Side-chain swaps in a nanobody against a TlpA family disulfide reductase

The target was a TlpA family protein disulfide reductase from Sphingobacteriaceae.

Target sequence: MKKYLLIVALAISSLVATAQTEPRASTLTKIGDSAPDFTFNIDKDKTASLKDYRSKIVLLNFWATWCPPCREEFPHVQKQIWEKFKNNPKFALFAFAREEGWDKVLPFKESNKYTFAMLPDEGRKIFKLFATQDIPRNIVLDENGKILYQSVGYSDKEFAELVTLLESKLSAK

Starting nanobody, numbered sequentially along the chain: QVQLVESGGALVQPGGSLRLSCAASGFIDNVILVRWYRQAPGKEREWVAGMVVEVKKSSYEDSVKGRFTISRDDARNTVYLQMNSLKPEDTAVYYCNVIADREYWGQGTQVTVSS

The predicted pose of the binder on its target:
């Protein structure tokens, strides 16, 4: 008993010295901040600005065609998020392919039959505003463009939390 | 400046129970998510439980499901983690996390499950 109490004290000391204030070293943005503004190609011949989506709840997703956890996530994004909210005028979803162009994005989207906006982010022009590395990422913006939620990686239980959060913001009130 | 303060961490025998509390030192408006994380020695911090406050819907990491319950007392602005059937692998520092106007973290409370 007494030996284990000493071990507990050492563990507490170690935790105080570690990244207690640094939960995601690769993440550049903070919850509560306004998201960095950017323009993007919503279509091959059409641009949009993130500011144009004020008044909506916006889900930003960062991925790549080679990313196994991104691929695991996407059937759930399609079924549990996009199909549920695609006709809700207060919702927008943009999935940006880190370092990939239309030549990678479109065949991937078509072969998997995904119907949400899957868009290029060549050169990490958009990704670099939010993070230095690690995908997938989900970031939820409120109607004023403030970050409500952000996550790194995929787990089915954390994904269920994201779905529940979106439902709570998008249900008719 | 508002701080989250966890309490209730203790040394307990396997099979025992603990209730962790997380209180804010001041008012936090528009709380969206409340969560518990834990960090065992030499491991990364892991998500344990969460609740979307508006709809009071909870989710749990698989290893604690059915044993742990997250709850919130709206009147006291306090988050709880009821931990039952505790196992040695539950030994960790437990952290409260609140998502509102910004993200808030507590400093942690130590839970030790040892025979």
């Amino acid at each position: 008993m007494k030996k284990y109490l000493l071990i507990v004290a050492l563990a507490i000391s170690s935790l105080v010295a570690t990244a207690q204030t640094e939960p995601r070293a690769s993440t550049l943005t903070k919850i509560g901040d306004s998201a960095p503004d950017f323009t993007f190609n919503i279509d091959k011949d059409k641009t949009a600005s993130l500011k144009d989506y004020r008044s909506k709840i916006v889900l930003l997703n960062f991925w790549a065609t080679w990313c196994p956890p991104c691929r695991e996530e996407f059937p759930h994004v399609q079924k549990q998020i996009w199909e549920k909210f695609k006709n809700n005028p207060k919702f927008a979803l943009f999935a940006f392919a880190r370092e990939e162009g239309w030549d990678k994005v479109l065949p991937f989207k078509e072969s998997n039959k995904y119907t949400f906006a899957m868009l290029p982010d060549e050169g990490r022009k958009i990704f670099k505003l939010f993070a230095t590395q690690d995908i997938p990422r989900n970031i939820v913006l409120d109607e004023n463009g403030k970050i409500l939620y952000q996550s790194v990686g995929y787990s089915d239980k954390e994904f269920a939390e994201l779905v529940t959060l979106l439902e709570s913001k998008l249900s008719a009130k | 400046q508002v701080q989250l303060v966890e309490s209730g961490g203790a040394l307990v025998q396997p099979g025992g129970s603990l209730r962790l509390s997380c209180a804010a030192s001041g008012f936090i408006d528009n709380v969206i998510l409340v969560r518990w994380y834990r960090q065992a020695p030499g491991k990364e911090r892991e998500w344990v439980a969460g609740m979307v406050v508006e709809v009071k819907k909870s989710s749990y990491e698989d290893s604690v499901k059915g044993r742990f319950t997250i709850s919130r007392d709206d009147a006291r602005n306090t988050v709880y983690l009821q931990m039952n059937s505790l196992k040695p692998e539950d030994t960790a520092v437990y952290y409260c996390n609140v998502i509102a106007d910004r993200e808030y973290w507590g400093q942690g409370t130590q839970v030790t499950v040892s025979s």

All structures and binding outcomes here are computed predictions, untested by experiment.

Design 1. Leu33Phe in CDR1 was paired with Glu54Lys in CDR2. The leucine had rested against the target's Tyr149 and Glu161, and the glutamate against its Ser168. The pair was predicted to impair binding severely, and the starting nanobody remained the working design. In a shifted pose, Phe33 also reached target Leu165, while Lys54 hydrogen-bonded to the backbone of Ser168. The ring may have been too bulky, but this design could not separate the swaps.

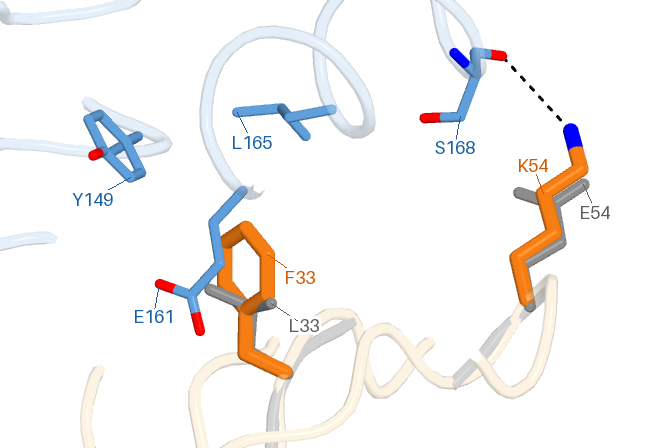
Leu33Phe and Glu54Lys near target Tyr149, Glu161, Leu165 and Ser168, with the old binder overlaid on the new pose (old side chains gray, new orange, target blue). Dashes in these pictures mark polar contacts in a single prediction; some don't hold up in repeat predictions, and the text doesn't count them.

Design 2. Glu54Trp alone put a large aromatic where the glutamate had met target Ser168. It was predicted to destabilize the complex and was dropped. The tryptophan spread across Leu165, Ser168 and Lys169 of the target helix, and the pose moved. Accommodating the ring perhaps cost more than the added contact returned.

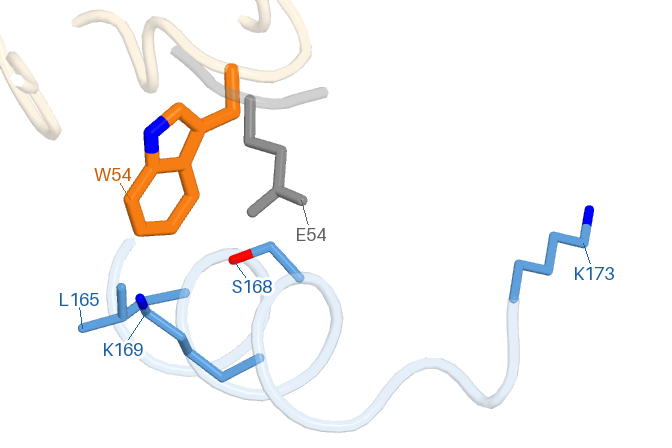
Glu54Trp with target Leu165, Ser168, Lys169 and Lys173.

Design 3. Arg35Thr removed a CDR1 salt bridge to target Glu161, while Val52Ile enlarged a CDR2 residue lying on target Thr164 and Leu165. A large impairment of binding was predicted, so neither was kept. No reliable pose emerged. Threonine is short and uncharged, making the lost bridge a plausible cause, though crowding by isoleucine could have contributed.

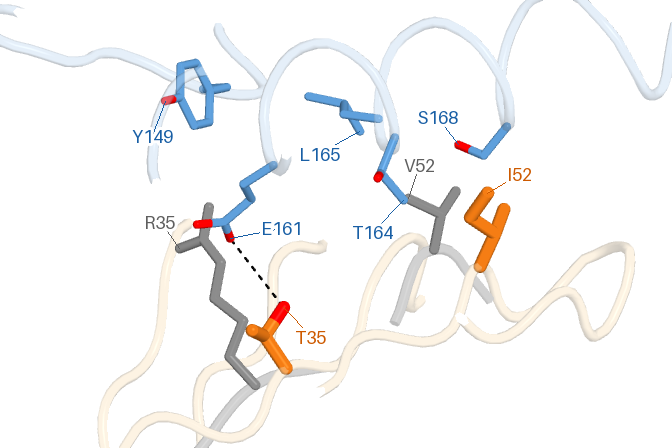
Val52Ile and Arg35Thr with target Tyr149, Glu161, Thr164, Leu165 and Ser168.

Design 4. Leu33Asn replaced the leucine against target Tyr149 and Glu161 with a polar residue of similar size. This was predicted to destabilize the complex greatly and was discarded. The nanobody could no longer be placed with confidence. An amide is costly to bury without hydrogen-bond partners, which suggested that this spot needed a nonpolar side chain.

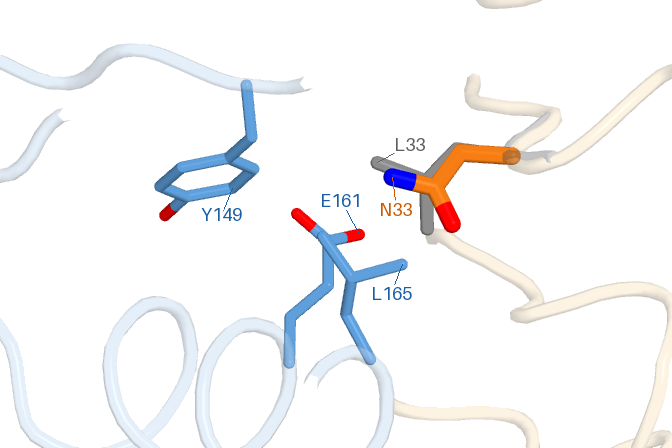
Leu33Asn overlaid on the earlier pose, beside target Tyr149, Glu161 and Leu165.

Design 5. Arg35Lys kept a positive charge at the bridge to target Glu161, and Val55Ser changed a CDR2 residue that had leaned on target Ser168. Together they were predicted to impair binding and were not retained. Lys35 bridged to both Glu158 and Glu161, while Ser55 only grazed Thr164. The pose shifted, bringing binder Trp105 onto target Pro23 and binder Asp62 near the like-charged target Asp156. That repulsion, lost valine packing or lysine's different geometry could each have mattered.

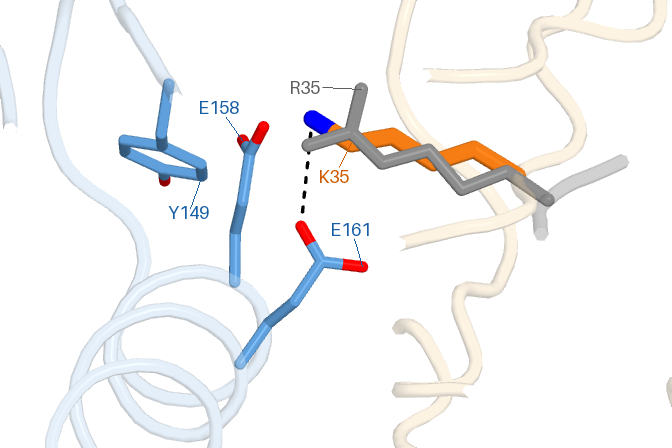
Arg35Lys with target Tyr149, Glu158 and Glu161.

Design 6. Lys57Tyr in CDR2 came with Arg102Ile in CDR3. The lysine had lain against target Thr164, whereas the arginine had only brushed the target loop at Ile31 and Gly32. The swaps were predicted to destabilize the complex severely, leaving the working design unchanged. With no dependable pose, the contacts offered no explanation, although both swaps removed a flexible, positively charged side chain.

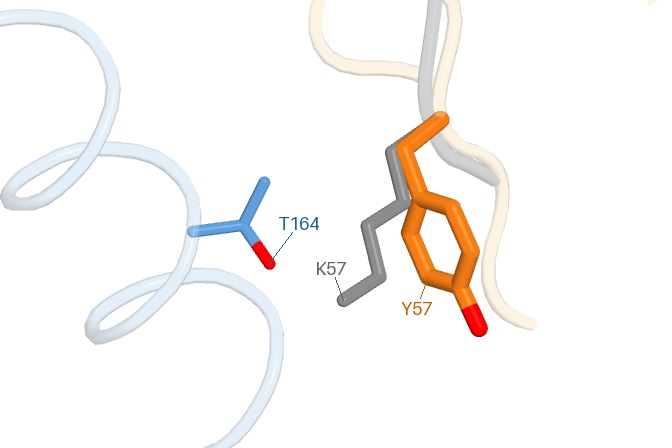
Lys57Tyr overlaid on the earlier pose, beside target Thr164.

Design 7. Glu103Phe replaced a CDR3 glutamate that had sat against target Ile31. Predicted binding was heavily impaired, and the swap was set aside. The phenylalanine kept Ile31 and added target Glu22 and Pro23, while the pose shifted and binder Ile32 settled on target Leu148. A ring might seem a natural partner for isoleucine, but the glutamate may have been better at holding CDR3 in position.

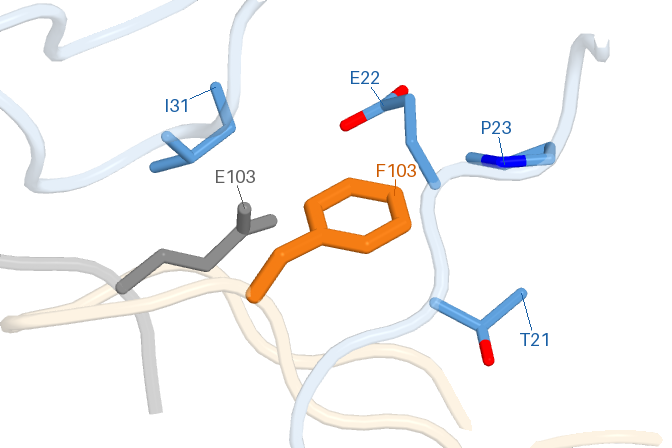
Glu103Phe with target Thr21, Glu22, Pro23 and Ile31.

Design 8. Arg35Asn and Arg102Val replaced the arginine bridging to target Glu161 and the one skimming target Ile31 and Gly32. The combination was predicted to destabilize the complex greatly and was abandoned. As in design 3, a neutral residue at position 35 coincided with the loss of any credible pose. This again pointed toward the salt bridge without clearing Val102.

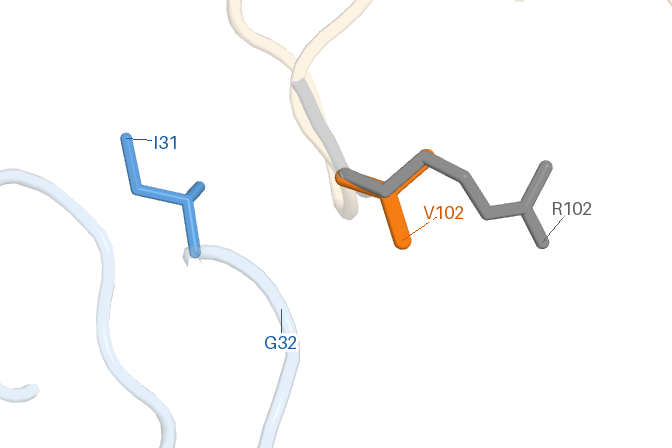
Arg102Val overlaid on the earlier pose, beside target Ile31 and Gly32.

Design 9. Gly50Asp added a charge in CDR2 where glycine had scarcely met target Glu161, and Ile99Pro replaced a CDR3 residue resting on target Ile31. The prediction was for severely impaired binding, so the working design stood. The nanobody took a different pose, with Asp50 forming a salt bridge to target Lys46 and Pro99 lying on target Asp43. Repulsion from Glu161, a distorted CDR3 or both could have disfavored the original arrangement.

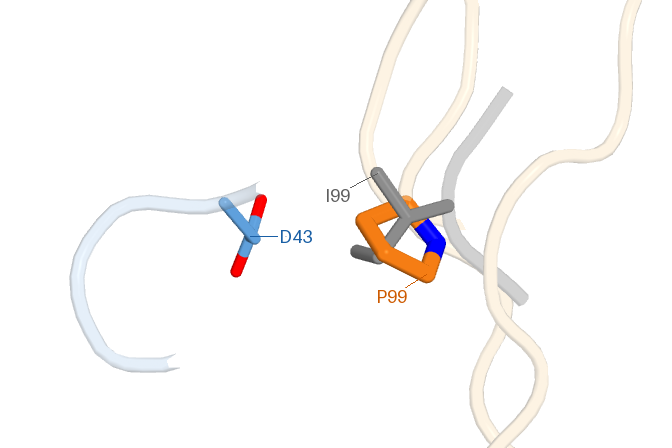
Ile99Pro near target Asp43, with the old binder overlaid on the new pose.

Design 10. Asp101Phe and Glu103Asn removed two CDR3 acids, the first in faint contact with target Ile31 and Gly32, the second against Ile31. A large destabilization of the complex was predicted, and both were dropped. Phe101 made a backbone-to-backbone hydrogen bond with target Gly32, Asn103 stayed on Ile31, and binder Ile32 met target Leu148 in a shifted pose. These contacts did not explain the loss, though the removal of Glu103 echoed design 7.

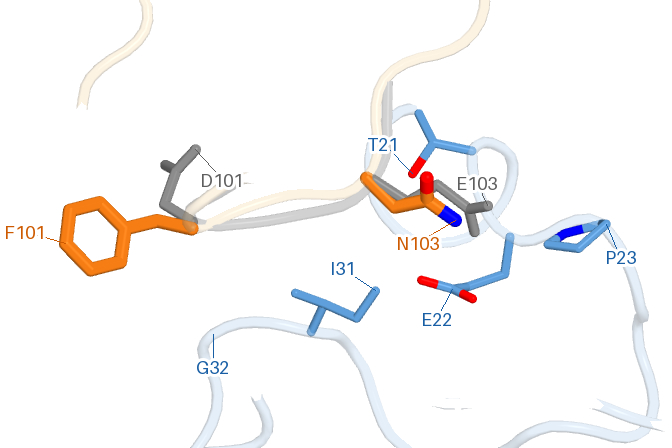
Glu103Asn and Asp101Phe near target Thr21, Glu22, Pro23, Ile31 and Gly32, with the old binder overlaid on the new pose.

Design 11. Asp101Lys reversed the charge of the residue that had brushed target Ile31 and Gly32. Predicted binding was essentially unchanged, and the aspartate stayed. The lysine was just as peripheral, so charge here probably mattered little. Binder Ile32 again packed against target Leu148, with no net benefit.

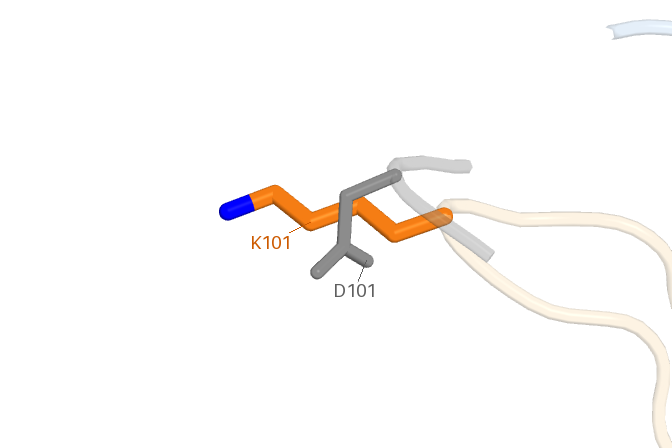
Close-up of Asp101Lys, with no target residue near enough to draw.

Design 12. Ser59Gly removed a CDR2 side chain that had grazed target Lys157. It was predicted to improve binding, and this became the working design. Gly59 made no persistent contact with the target, so no new interaction at this position explained the gain. Extra room or backbone freedom may have let neighboring residues settle better.

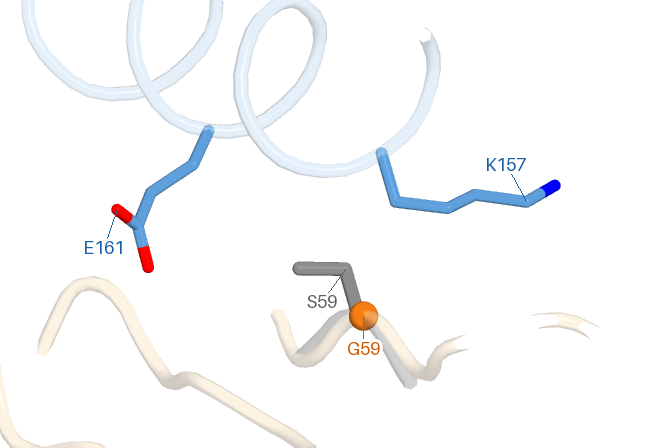
Ser59Gly with target Lys157 and Glu161.

Design 13. Leu33Phe was tried alone on the Gly59 background, replacing the leucine against target Tyr149 and Glu161. It was predicted to destabilize the complex severely and was not kept. The ring held both contacts and added Leu165, as in design 1, but was now isolated as the cause of a loss. Taken with Leu33Asn, this suggested a site selective for shape as well as nonpolar character.

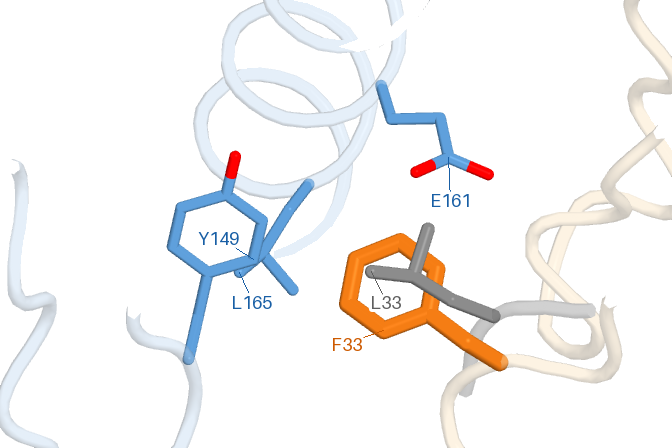
Leu33Phe with target Tyr149, Glu161 and Leu165.

Design 14. Arg102Gly stripped the side chain from a CDR3 residue in marginal contact with target Ile31. The predicted stability of the complex hardly moved, and the arginine stayed. Glycine kept the same faint contact, so the side chain appeared dispensable. This shifted suspicion in designs 6 and 8 toward Lys57Tyr and Arg35Asn, although branched residues at 102 could have been harmful where glycine was not.

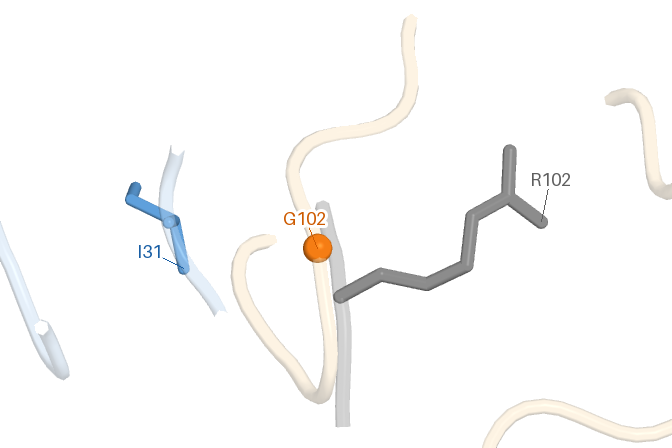
Arg102Gly with target Ile31.

Design 15. Ala100Pro changed a CDR3 residue that had only skimmed target Ile31. It was predicted to impair binding greatly and was discarded. The proline had no lasting target contact, but so small a loss hardly explained the result. More likely, its rigid ring and missing backbone NH disturbed the loop carrying Ile99 and Glu103.

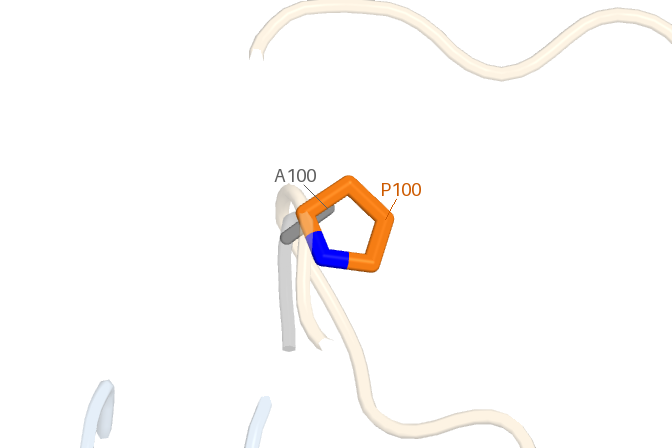
Close-up of Ala100Pro, with no target residue near enough to draw.

Design 16. Ile32Leu in CDR1 was combined with Val55Leu in CDR2. In the working design, the isoleucine had loosely approached target Leu148, Leu165 and Lys169, and the valine had lightly touched Thr164 and Ser168. The pair was predicted to stabilize the complex and was carried forward. Leu32 packed against Leu148 and Lys169, Leu55 lay along Thr164, Glu167 and Ser168, and binder Glu54 regained its packing on Ser168. Leucine branches farther from the backbone and probably closed small gaps, though neither swap could be credited alone.

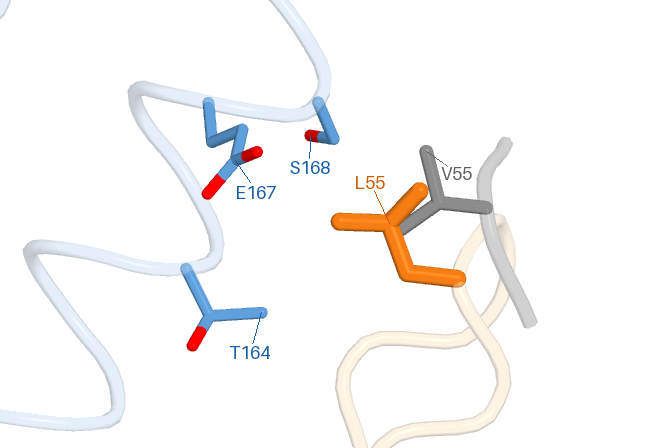
Val55Leu with target Thr164, Glu167 and Ser168.

Design 16 was the best overall, carrying Ile32Leu, Val55Leu and Ser59Gly. It had a confidently modelled interface and was predicted to bind far better than the start.

Final nanobody: QVQLVESGGALVQPGGSLRLSCAASGFIDNVLLVRWYRQAPGKEREWVAGMVVELKKSGYEDSVKGRFTISRDDARNTVYLQMNSLKPEDTAVYYCNVIADREYWGQGTQVTVSS

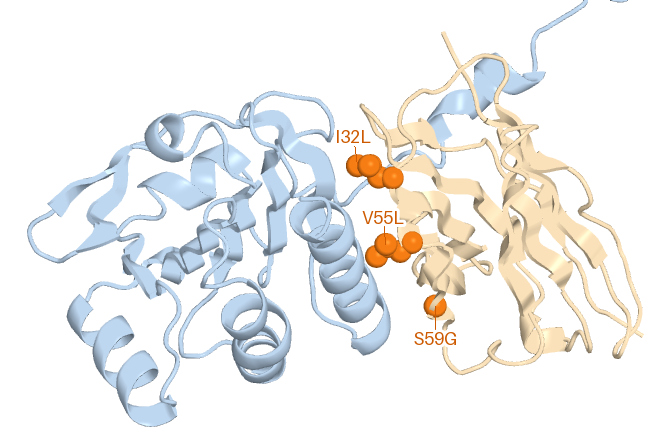
The final complex, with the target pale blue, the binder pale orange and the side chains that differ from the start as orange spheres.

Against this target, the predictions favored a close aliphatic fit along the helical stretch from Lys157 to Lys169 and the strand at Leu148 and Tyr149. In the binder, that meant leucine at 33, valine retained at 52, and leucines at 32 and 55 as a pair. They also favored keeping Arg35 opposite target Glu161, although it was never swapped alone, and glycine at 59.

Binder Glu54 and Lys57 lay along the same helix, while Ile99 and Glu103 held the target's Ile31 loop. In the framework, untested by swaps, Trp47 packed against target Lys157 and Glu158, and Asp62 formed a salt bridge with Lys157 despite the like-charged binder Lys65 nearby. Binder positions 101 and 102 tolerated lysine and glycine respectively.

The predictions disfavored aromatic rings at binder positions 33, 54 and 103, asparagine at 33 and proline at 100. Paired swaps also cautioned against losing the charge at 35, tyrosine at 57, aspartate at 50 and proline at 99. Reaching more target residues was no guide by itself, and every design that moved the pose was predicted to bind worse.